Substitutions in a nanobody against a DUF192 protein

The target is a DUF192 domain-containing protein from Paracoccaceae: MTILNRVGGAALVCAALFISGEIVRAQSTIGPSTATSQCAADQVLVTVPDGVHGFNVEVADTEQDRARGLMFRERMAADAGMLFVYPDSAPRAFWMRNTLIPLDIIFADAGGTVVSIAANAVPGDETPLPSKGAAQFVLEVNGGVAQRLGITAGHSVLRHRAIPSAQSSFPCVALE

The starting nanobody, numbered sequentially along its chain: EVQLVESGGGLVQAGGSLRLSCVASGITLSKDILAWYRQPPGNERDWVATIYKETTSYADSVKGRFTVSRDNAKNTLYLQMNSLEPEDTATYYCWDNKYKIWGQGTLVTVSS

Predicted structure:
């Protein structure tokens, strides 16, 4: 098993292995600003059985931004998404009102572990899509992506700067 | 003040039926996304059913046995539970998504 990815750059590391614990997992006792240096504000990583996948995200962390979400977007790049950040863990319900592209809606708990997925949500459909457990983070990506990449409830874990390291099995840990 | 109060739980034999009620005060339920969740002993709360306007949805484990409904005149959410199984034993909670509130819960025990 080669850990070349530790040196070979982020893209190969994300695709190959978990991982090199040295750059990504280095022990840190320093505050939030150091932890954030290891996770970019605009990137979410997601674990799957055979590796890790990355998404370039906009973050919705106010009531207004969360309510708008991806409404009116006519397209989204294959590796793009939106991360919804809530102040607490609770049941969530999403819908596709004013949403023009199909989405996978990935609900995650306070530690970033996926609790349920509303897959291939239909553009314009106002039928509520509930989380099947309490969620604090929600990742929206293009419809069909979760199945294609093997993102599954109970097993996949999101990593992002907003997800507390203490609660995560895949933390943003500062390597300084 | 906004409250949700569940009732109708109790002990029932497998194969039996119960109807749970969730009465709201201080809010009007008619336009809200409403849901039932349940918490089996020693477990986390699991989603059971959701209703919004005329649209309903159910967890796979209860489809065909449970029916969620709403009576707007009584400001009440219902869960009709038929063909109950021991695995349905749990505390049942109603949830209003707009106000982000739970009821106090009502215990359902299904004996074999």
């Amino acid at each position: 098993m080669t850990i070349l990815n530790r040196v070979g750059g982020a893209a190969l590391v994300c695709a190959a292995l978990f991982i090199s614990g040295e750059i990504v997992r280095a022990q840190s006792t320093i505050g939030p600003s150091t932890a954030t240096s290891q996770c970019a504000a605009d990137q979410v990583l997601v674990t799957v059985p055979d590796g890790v996948h990355g998404f370039n995200v906009e973050v919705a962390d106010t009531e207004q931004d969360r309510a708008r979400g991806l409404m009116f977007r006519e397209r989204m790049a294959a590796d793009a998404g939106m991360l919804f950040v809530y102040p607490d863990s609770a049941p969530r319900a999403f819908w596709m009102r004013n949403t023009l592209i199909p989405l996978d809606i990935i609900f995650a708990d306070a530690g970033g572990t996926v609790v349920s997925i509303a897959a291939n949500a239909v553009p314009g459909d106002e039928t509520p899509l509930p989380s099947k457990g309490a969620a604090q983070f929600v990742l929206e990506v293009n419809g069909g992506v979760a199945q294609r990449l093997g993102i599954t409830a109970g097993h996949s874990v999101l990593r992002h700067r907003a997800i507390p390291s203490a609660q995560s099995s895949f933390p943003c840990v500062a390597l300084e | 003040e906004v409250q949700l109060v569940e009732s109708g739980g109790g002990l029932v034999q497998a194969g039996g039926s119960l109807r749970l009620s969730c009465v709201a005060s201080g809010i009007t339920l008619s336009k809200d996304i409403l849901a039932w969740y349940r918490q089996p002993p020693g477990n986390e709360r699991d989603w059971v059913a959701t209703i919004y306007k005329e649209t309903t949805s159910y967890a796979d484990s209860v489809k065909g046995r449970f029916t969620v409904s709403r009576d707007n005149a009584k400001n009440t959410l219902y869960l009709q539970m038929n063909s109950l199984e021991p695995e349905d034993t749990a505390t049942y909670y109603c949830w209003d998504n707009k106000y982000k509130i739970w009821g106090q819960g009502t215990l359902v025990t299904v004996s074999s």

Every structure and outcome here is a model's prediction, not an experimental finding.

Round 1. Is the I33L/T50N/Y52E variant worth synthesizing for tighter binding? In the binder, Ile33 of CDR1 rests on target Ala93 and Pro128. In CDR2, Thr50 grazes target Pro130, and Tyr52 lies against target Trp95 and Pro128.

Result: No, it is predicted to bind far worse, so the starting design remains the parent sequence. The variant has no reliable placement. Trading an aromatic ring for a carboxylate beside tryptophan and proline may contribute.

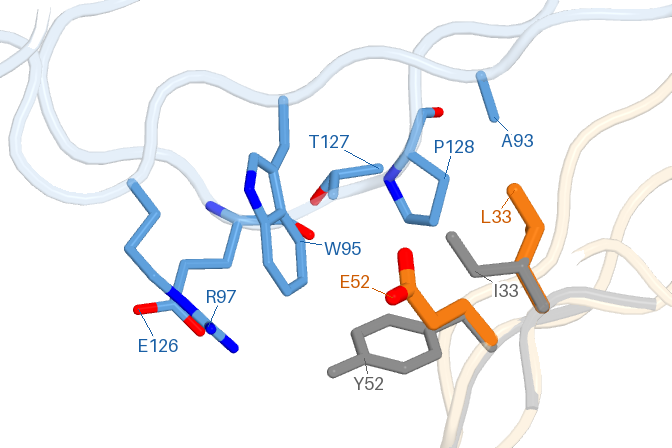
Y52E and I33L overlaid on the parent pose near target Trp95 and Pro128, with old side chains gray, new ones orange and target residues blue. Here and below, any dashes link polar atoms that lie close in one sampled model; the text counts only contacts that most of the models share.

Round 2. Is binding gained or reduced with I33G, Y52F and N97L? Binder Ile33 and Tyr52 share target Pro128, while Asn97 in CDR3 brushes target Pro91 and Ala93.

Result: Greatly reduced, in the prediction, with no dependable pose. Phenylalanine keeps the ring but lacks the hydroxyl, and glycine removes a nonpolar side chain altogether; either loss could matter.

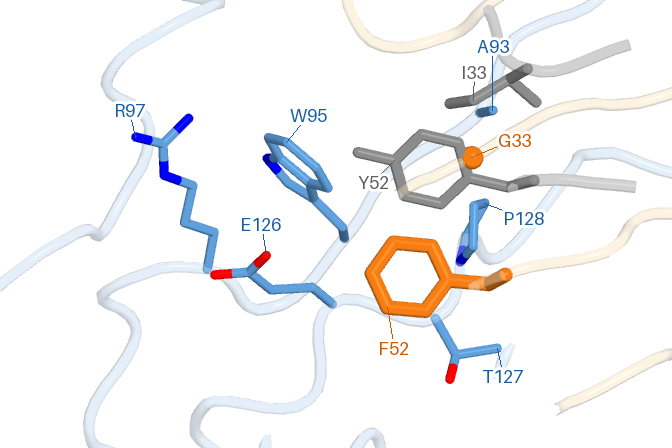
Y52F and I33G near target Ala93, Trp95 and Pro128.

Round 3. Do T50Y, Y52F and N97I affect binding? Of these binder residues, only Tyr52 makes substantial contact, with target Trp95 and Pro128.

Result: They seem to: predicted binding weakens sharply, and the pose is uncertain. A tyrosine at 50 might crowd its neighbors, though its effect cannot be separated from the others.

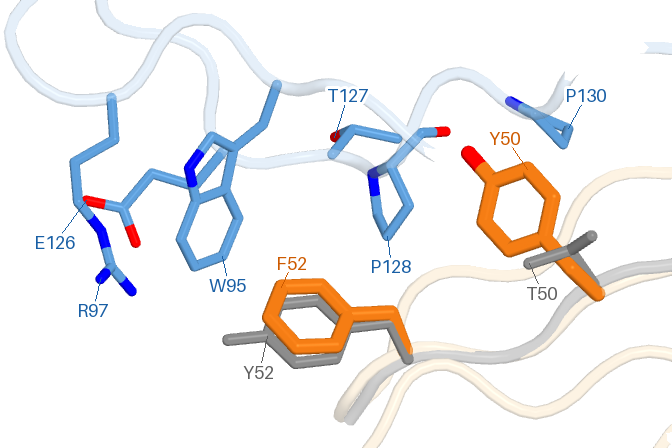
T50Y and Y52F overlaid on the parent pose near target Trp95, Pro128 and Pro130.

Round 4. Does T50I/W95M/N97A improve binding, or is it a liability? The binder's Trp95, in CDR3, sits against target Pro91, while its Thr50 and Asn97 only skim the surface.

Result: It is a predicted liability, without a settled pose. Proline fits well against aromatic faces, so flexible methionine may be a poor replacement for tryptophan.

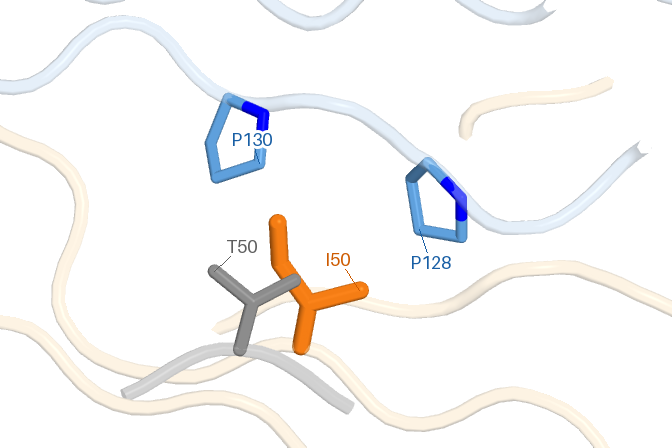
T50I near target Pro128 and Pro130.

Round 5. Is T28D/K53G/K100Q worth making? These binder residues, in CDR1, CDR2 and CDR3 respectively, have no consistent contact with the target.

Result: No, it is expected to bind far worse. No trustworthy pose emerges, and the contacts do not explain the loss.

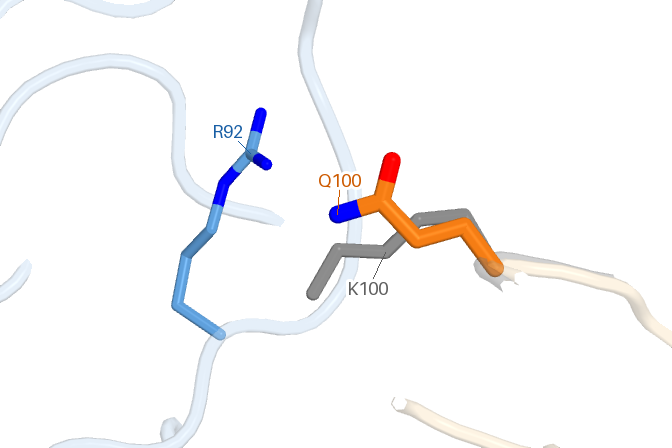
K100Q overlaid on the parent pose near target Arg92.

Round 6. Is binding gained or reduced with T55R? Binder Thr55, in CDR2, leans on target Thr127.

Result: Gained, by a large predicted margin, and this variant becomes the parent sequence. Arg55 forms a salt bridge with target Asp125, lies along Glu126 and Thr127, and hydrogen-bonds to Thr127. Binder Thr50 also settles onto target Pro128. Arginine's reach and positive charge probably suit this acidic stretch of loop.

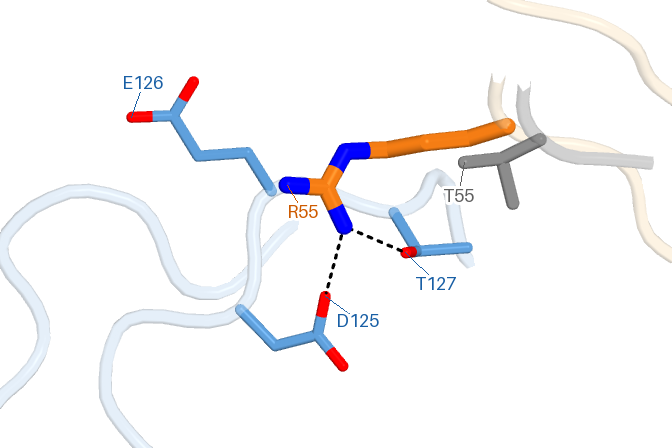
T55R beside target Asp125, Glu126 and Thr127.

Round 7. Do I33A, W95F and K100A change binding? Binder Ile33 touches target Ala93 and Pro128, binder Trp95 covers target Pro91, and binder Lys100 sits near the similarly charged target Arg92.

Result: Apparently so: modelled binding weakens greatly, leaving no clear pose. Shrinking two nonpolar side chains may cost more than any relief from charge repulsion returns.

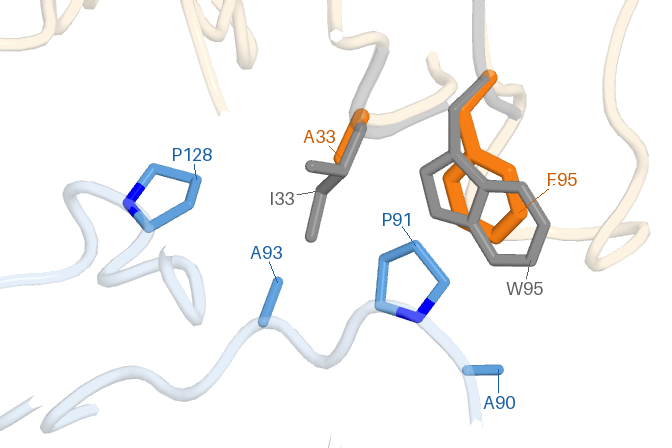
W95F and I33A overlaid on the parent pose near target Pro91, Ala93 and Pro128.

Round 8. Is I33Y/T50I/Y52K an improvement or a liability? All three binder residues now contact target Pro128.

Result: A serious liability, as computed, and the binder cannot be placed with confidence. Added bulk at 33 and a charged chain replacing the ring at 52 plausibly disrupt the fit around that proline.

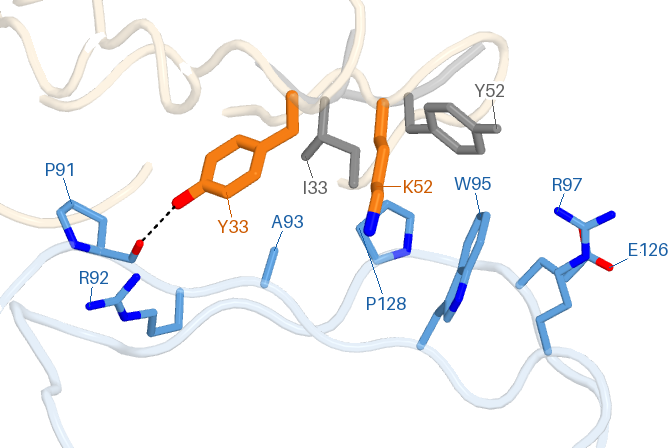
I33Y and Y52K near target Ala93, Trp95 and Pro128.

Round 9. Is Y52L alone worth synthesizing for tighter binding? Binder Tyr52 spans target Trp95 and Pro128.

Result: No, predicted binding is far worse, with no reliable pose. Hydrophobicity alone seems insufficient here. Variants carrying glutamate, lysine or even phenylalanine also fare badly, so both ring and hydroxyl may matter, although those variants include other substitutions.

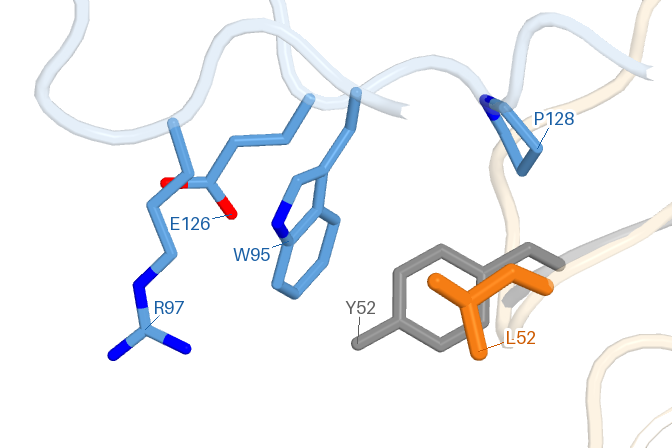
Y52L near target Trp95, Arg97 and Pro128.

Round 10. Is binding gained or reduced with I33L, R55K and N97R? Binder Ile33 meets target Ala93 and Pro128, Arg55 pairs with target Asp125, and Asn97 skims target Pro91, Arg92 and Ala93.

Result: Predicted binding is much reduced, and the pose is unresolved. Lysine keeps the charge at 55 but offers fewer hydrogen bonds, while an arginine at 97 could repel target Arg92.

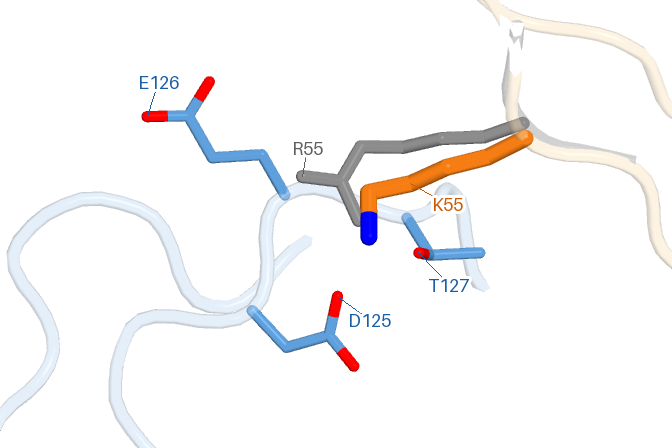
R55K overlaid on the parent pose beside target Asp125, Glu126 and Thr127.

Round 11. Do K31G, N97Y and K98E affect binding? Binder Lys31 in CDR1 and Lys98 in CDR3 make no lasting contact, while Asn97 lightly meets target Pro91, Arg92 and Ala93.

Result: They seem to: predicted binding improves, and all three enter the parent sequence. Tyr97 now presses against those same target residues, while Gly31 and Glu98 find no steady partner. The ring probably fills space that asparagine leaves open, though the lower positive charge may also help.

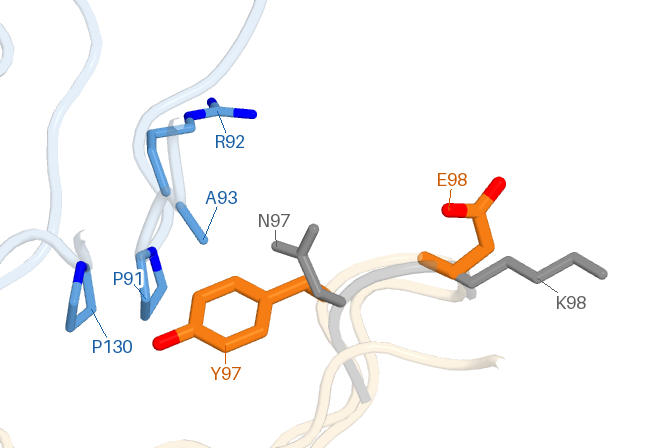
N97Y and K98E with target Pro91, Arg92 and Ala93.

Round 12. Does T28I/D32Q/S57N improve binding, or is it a liability? Binder Thr28 and Asp32 in CDR1 lack stable contacts, and Ser57 in CDR2 just reaches target Pro128 and Pro130.

Result: It improves modelled binding and becomes the parent sequence. Asn57 hydrogen-bonds to the backbone of target Pro128, while Ile28 and Gln32 remain unengaged. The amide's longer reach is a plausible reason, but it is not tested alone.

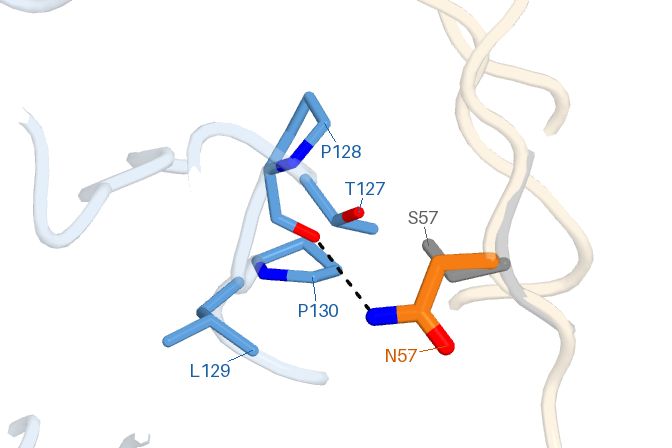
S57N beside target Thr127, Pro128, Leu129 and Pro130.

Round 13. Is I33N/T50S/E98Q worth making? Binder Ile33 and Thr50 both rest on target Pro128, and Glu98 has no regular partner.

Result: No, it is expected to bind far worse. Asn33 still touches target Pro128 and Gln98 reaches target Arg6, but Ser50 merely grazes target Pro130. Binder Tyr52 also loses the hydrogen bond it makes to target Arg97 in the parent sequence. Thinner nonpolar cover over Pro128 may be partly responsible.

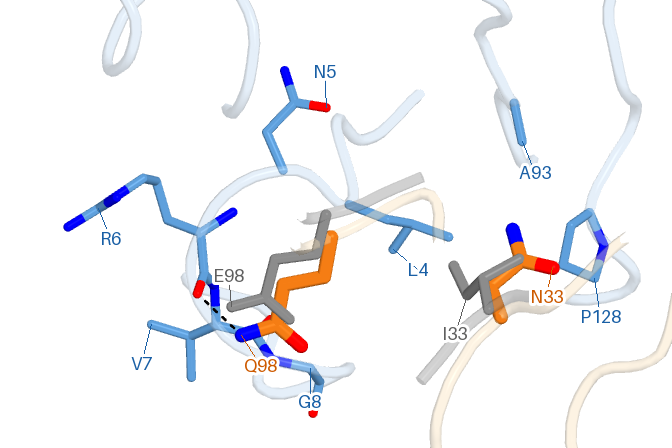
I33N and E98Q with target Arg6, Ala93 and Pro128.

Round 14. Is binding gained or reduced with I33N, Y97V and E98D? Binder Ile33 contacts target Pro128, Tyr97 covers target Pro91 through Ala93, and Glu98 makes no steady contact.

Result: Heavily reduced, by prediction, without a dependable pose. A polar residue at 33 and a shorter one at 97 could loosen the grip on both target loops at once.

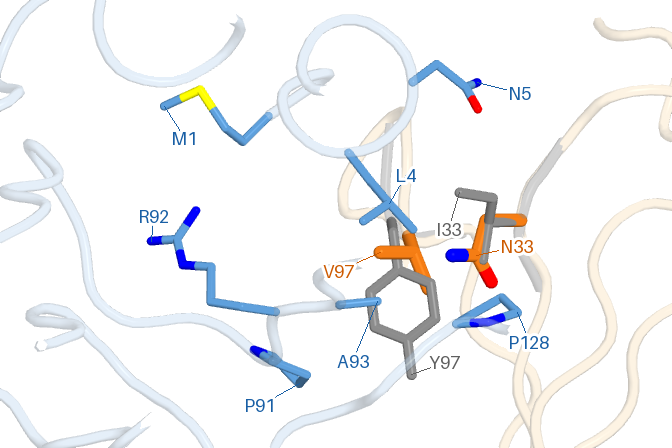
Y97V and I33N overlaid on the parent pose near target Pro91, Arg92, Ala93 and Pro128.

Round 15. Do I33L, N57L and Y97N alter binding? Binder Ile33 touches target Pro128, Asn57 bonds to that proline's backbone, and Tyr97 lies across target Pro91 through Ala93.

Result: They appear to: computed binding weakens greatly. Leu33 meets target Ala93 and Pro128, Leu57 meets target Thr127 and Pro128 without the hydrogen bond, and binder Asn97 makes only glancing contact. Arg55 regains a hydrogen bond to target Thr127 that the parent sequence lacks. However, the binder loses Thr50's contact with target Pro128, Tyr52's bond to target Arg97, and a salt bridge from Lys100 to target Asp88. The new contacts apparently cannot offset these losses.

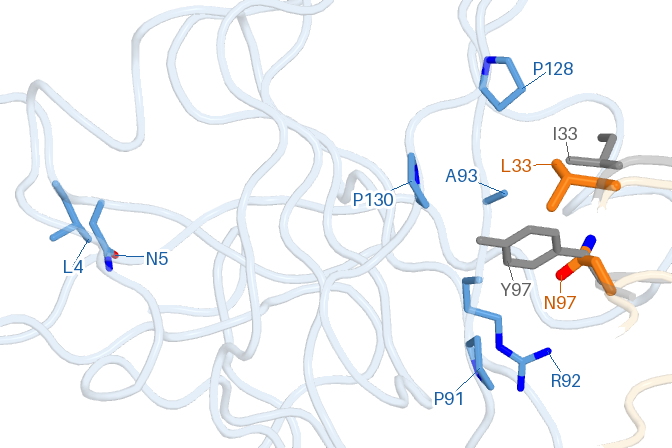
Y97N and I33L near target Pro91, Ala93 and Pro128.

Round 16. Does I33F alone improve binding, or is it a liability? Binder Ile33 sits against target Pro128.

Result: It is a predicted liability. Phe33 lies on target Ala93 and Trp95 instead of Pro128, and binder Tyr52 loses its hydrogen bond to target Arg97. The larger ring probably disturbs a close fit shared by the two binder residues.

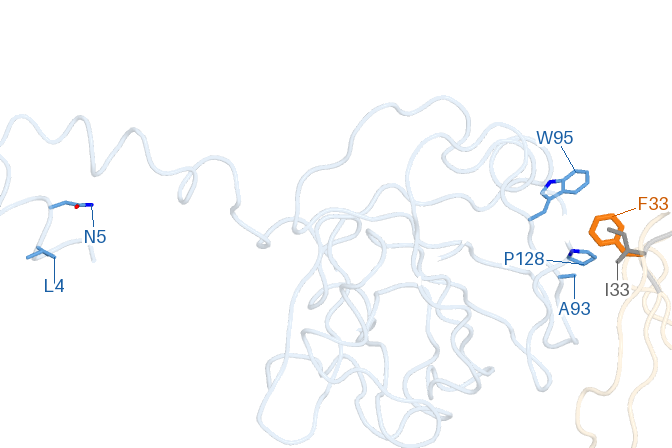
I33F near target Ala93, Trp95 and Pro128.

Round 17. Is R55I/Y97D/K100Y worth synthesizing for tighter binding? Binder Arg55 and Lys100 form salt bridges with target Asp125 and Asp88 respectively, and Tyr97 covers target Pro91 through Ala93.

Result: No, it is predicted to bind far worse, with no convincing pose. Removing both positive charges along with the ring at 97 likely gives up too much.

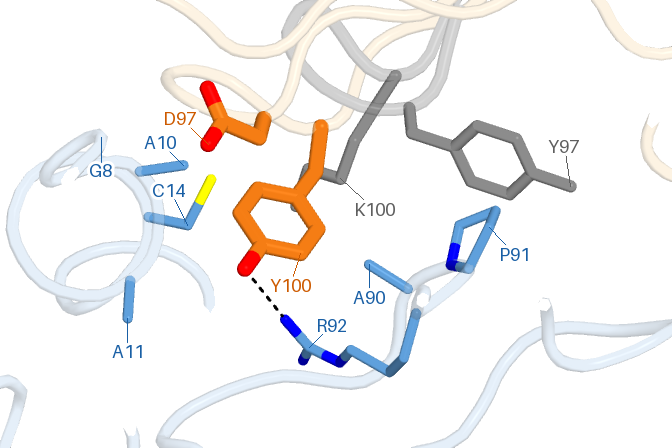
K100Y and Y97D overlaid on the parent pose near target Ala90, Pro91 and Arg92.

The best design comes from round 12, carries T28I, K31G, D32Q, T55R, S57N, N97Y and K98E, and is predicted to bind far better than the start, through a confidently modelled interface: EVQLVESGGGLVQAGGSLRLSCVASGIILSGQILAWYRQPPGNERDWVATIYKERTNYADSVKGRFTVSRDNAKNTLYLQMNSLEPEDTATYYCWDYEYKIWGQGTLVTVSS

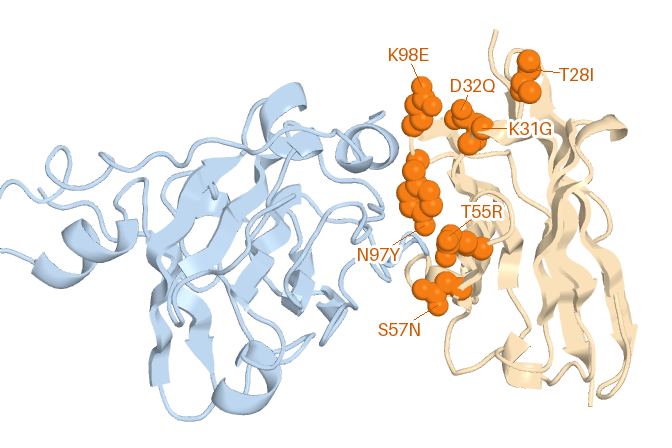
The final complex, with the target pale blue, the binder pale orange and side chains that differ from the start as orange spheres.

The predictions favor a binder that covers the prolines of two target loops and adds polar contacts nearby. Around target Pro91, that means aromatic side chains: binder Trp95 and Tyr97, with framework Tyr37 and Trp102. Tyr37 also hydrogen-bonds to the backbone of target Ser131, and framework Trp47 engages target Pro130 and Lys132, though no round varies these framework residues. Around target Pro128, the favored set is branched Ile33 and Thr50, Tyr52 with its ring and hydroxyl, and Asn57 as a hydrogen-bond donor. A long, positive arginine at 55 facing target Asp125 gives the clearest predicted gain, and Lys100 complements target Asp88.

The predictions argue against replacing Tyr52 or Ile33: every variant that does so fares worse, although only Y52L and I33F are tested alone. On the weaker evidence of combined substitutions, they also discourage shrinking the binder's rings at 95 and 97 or removing its positive charges at 55 and 100.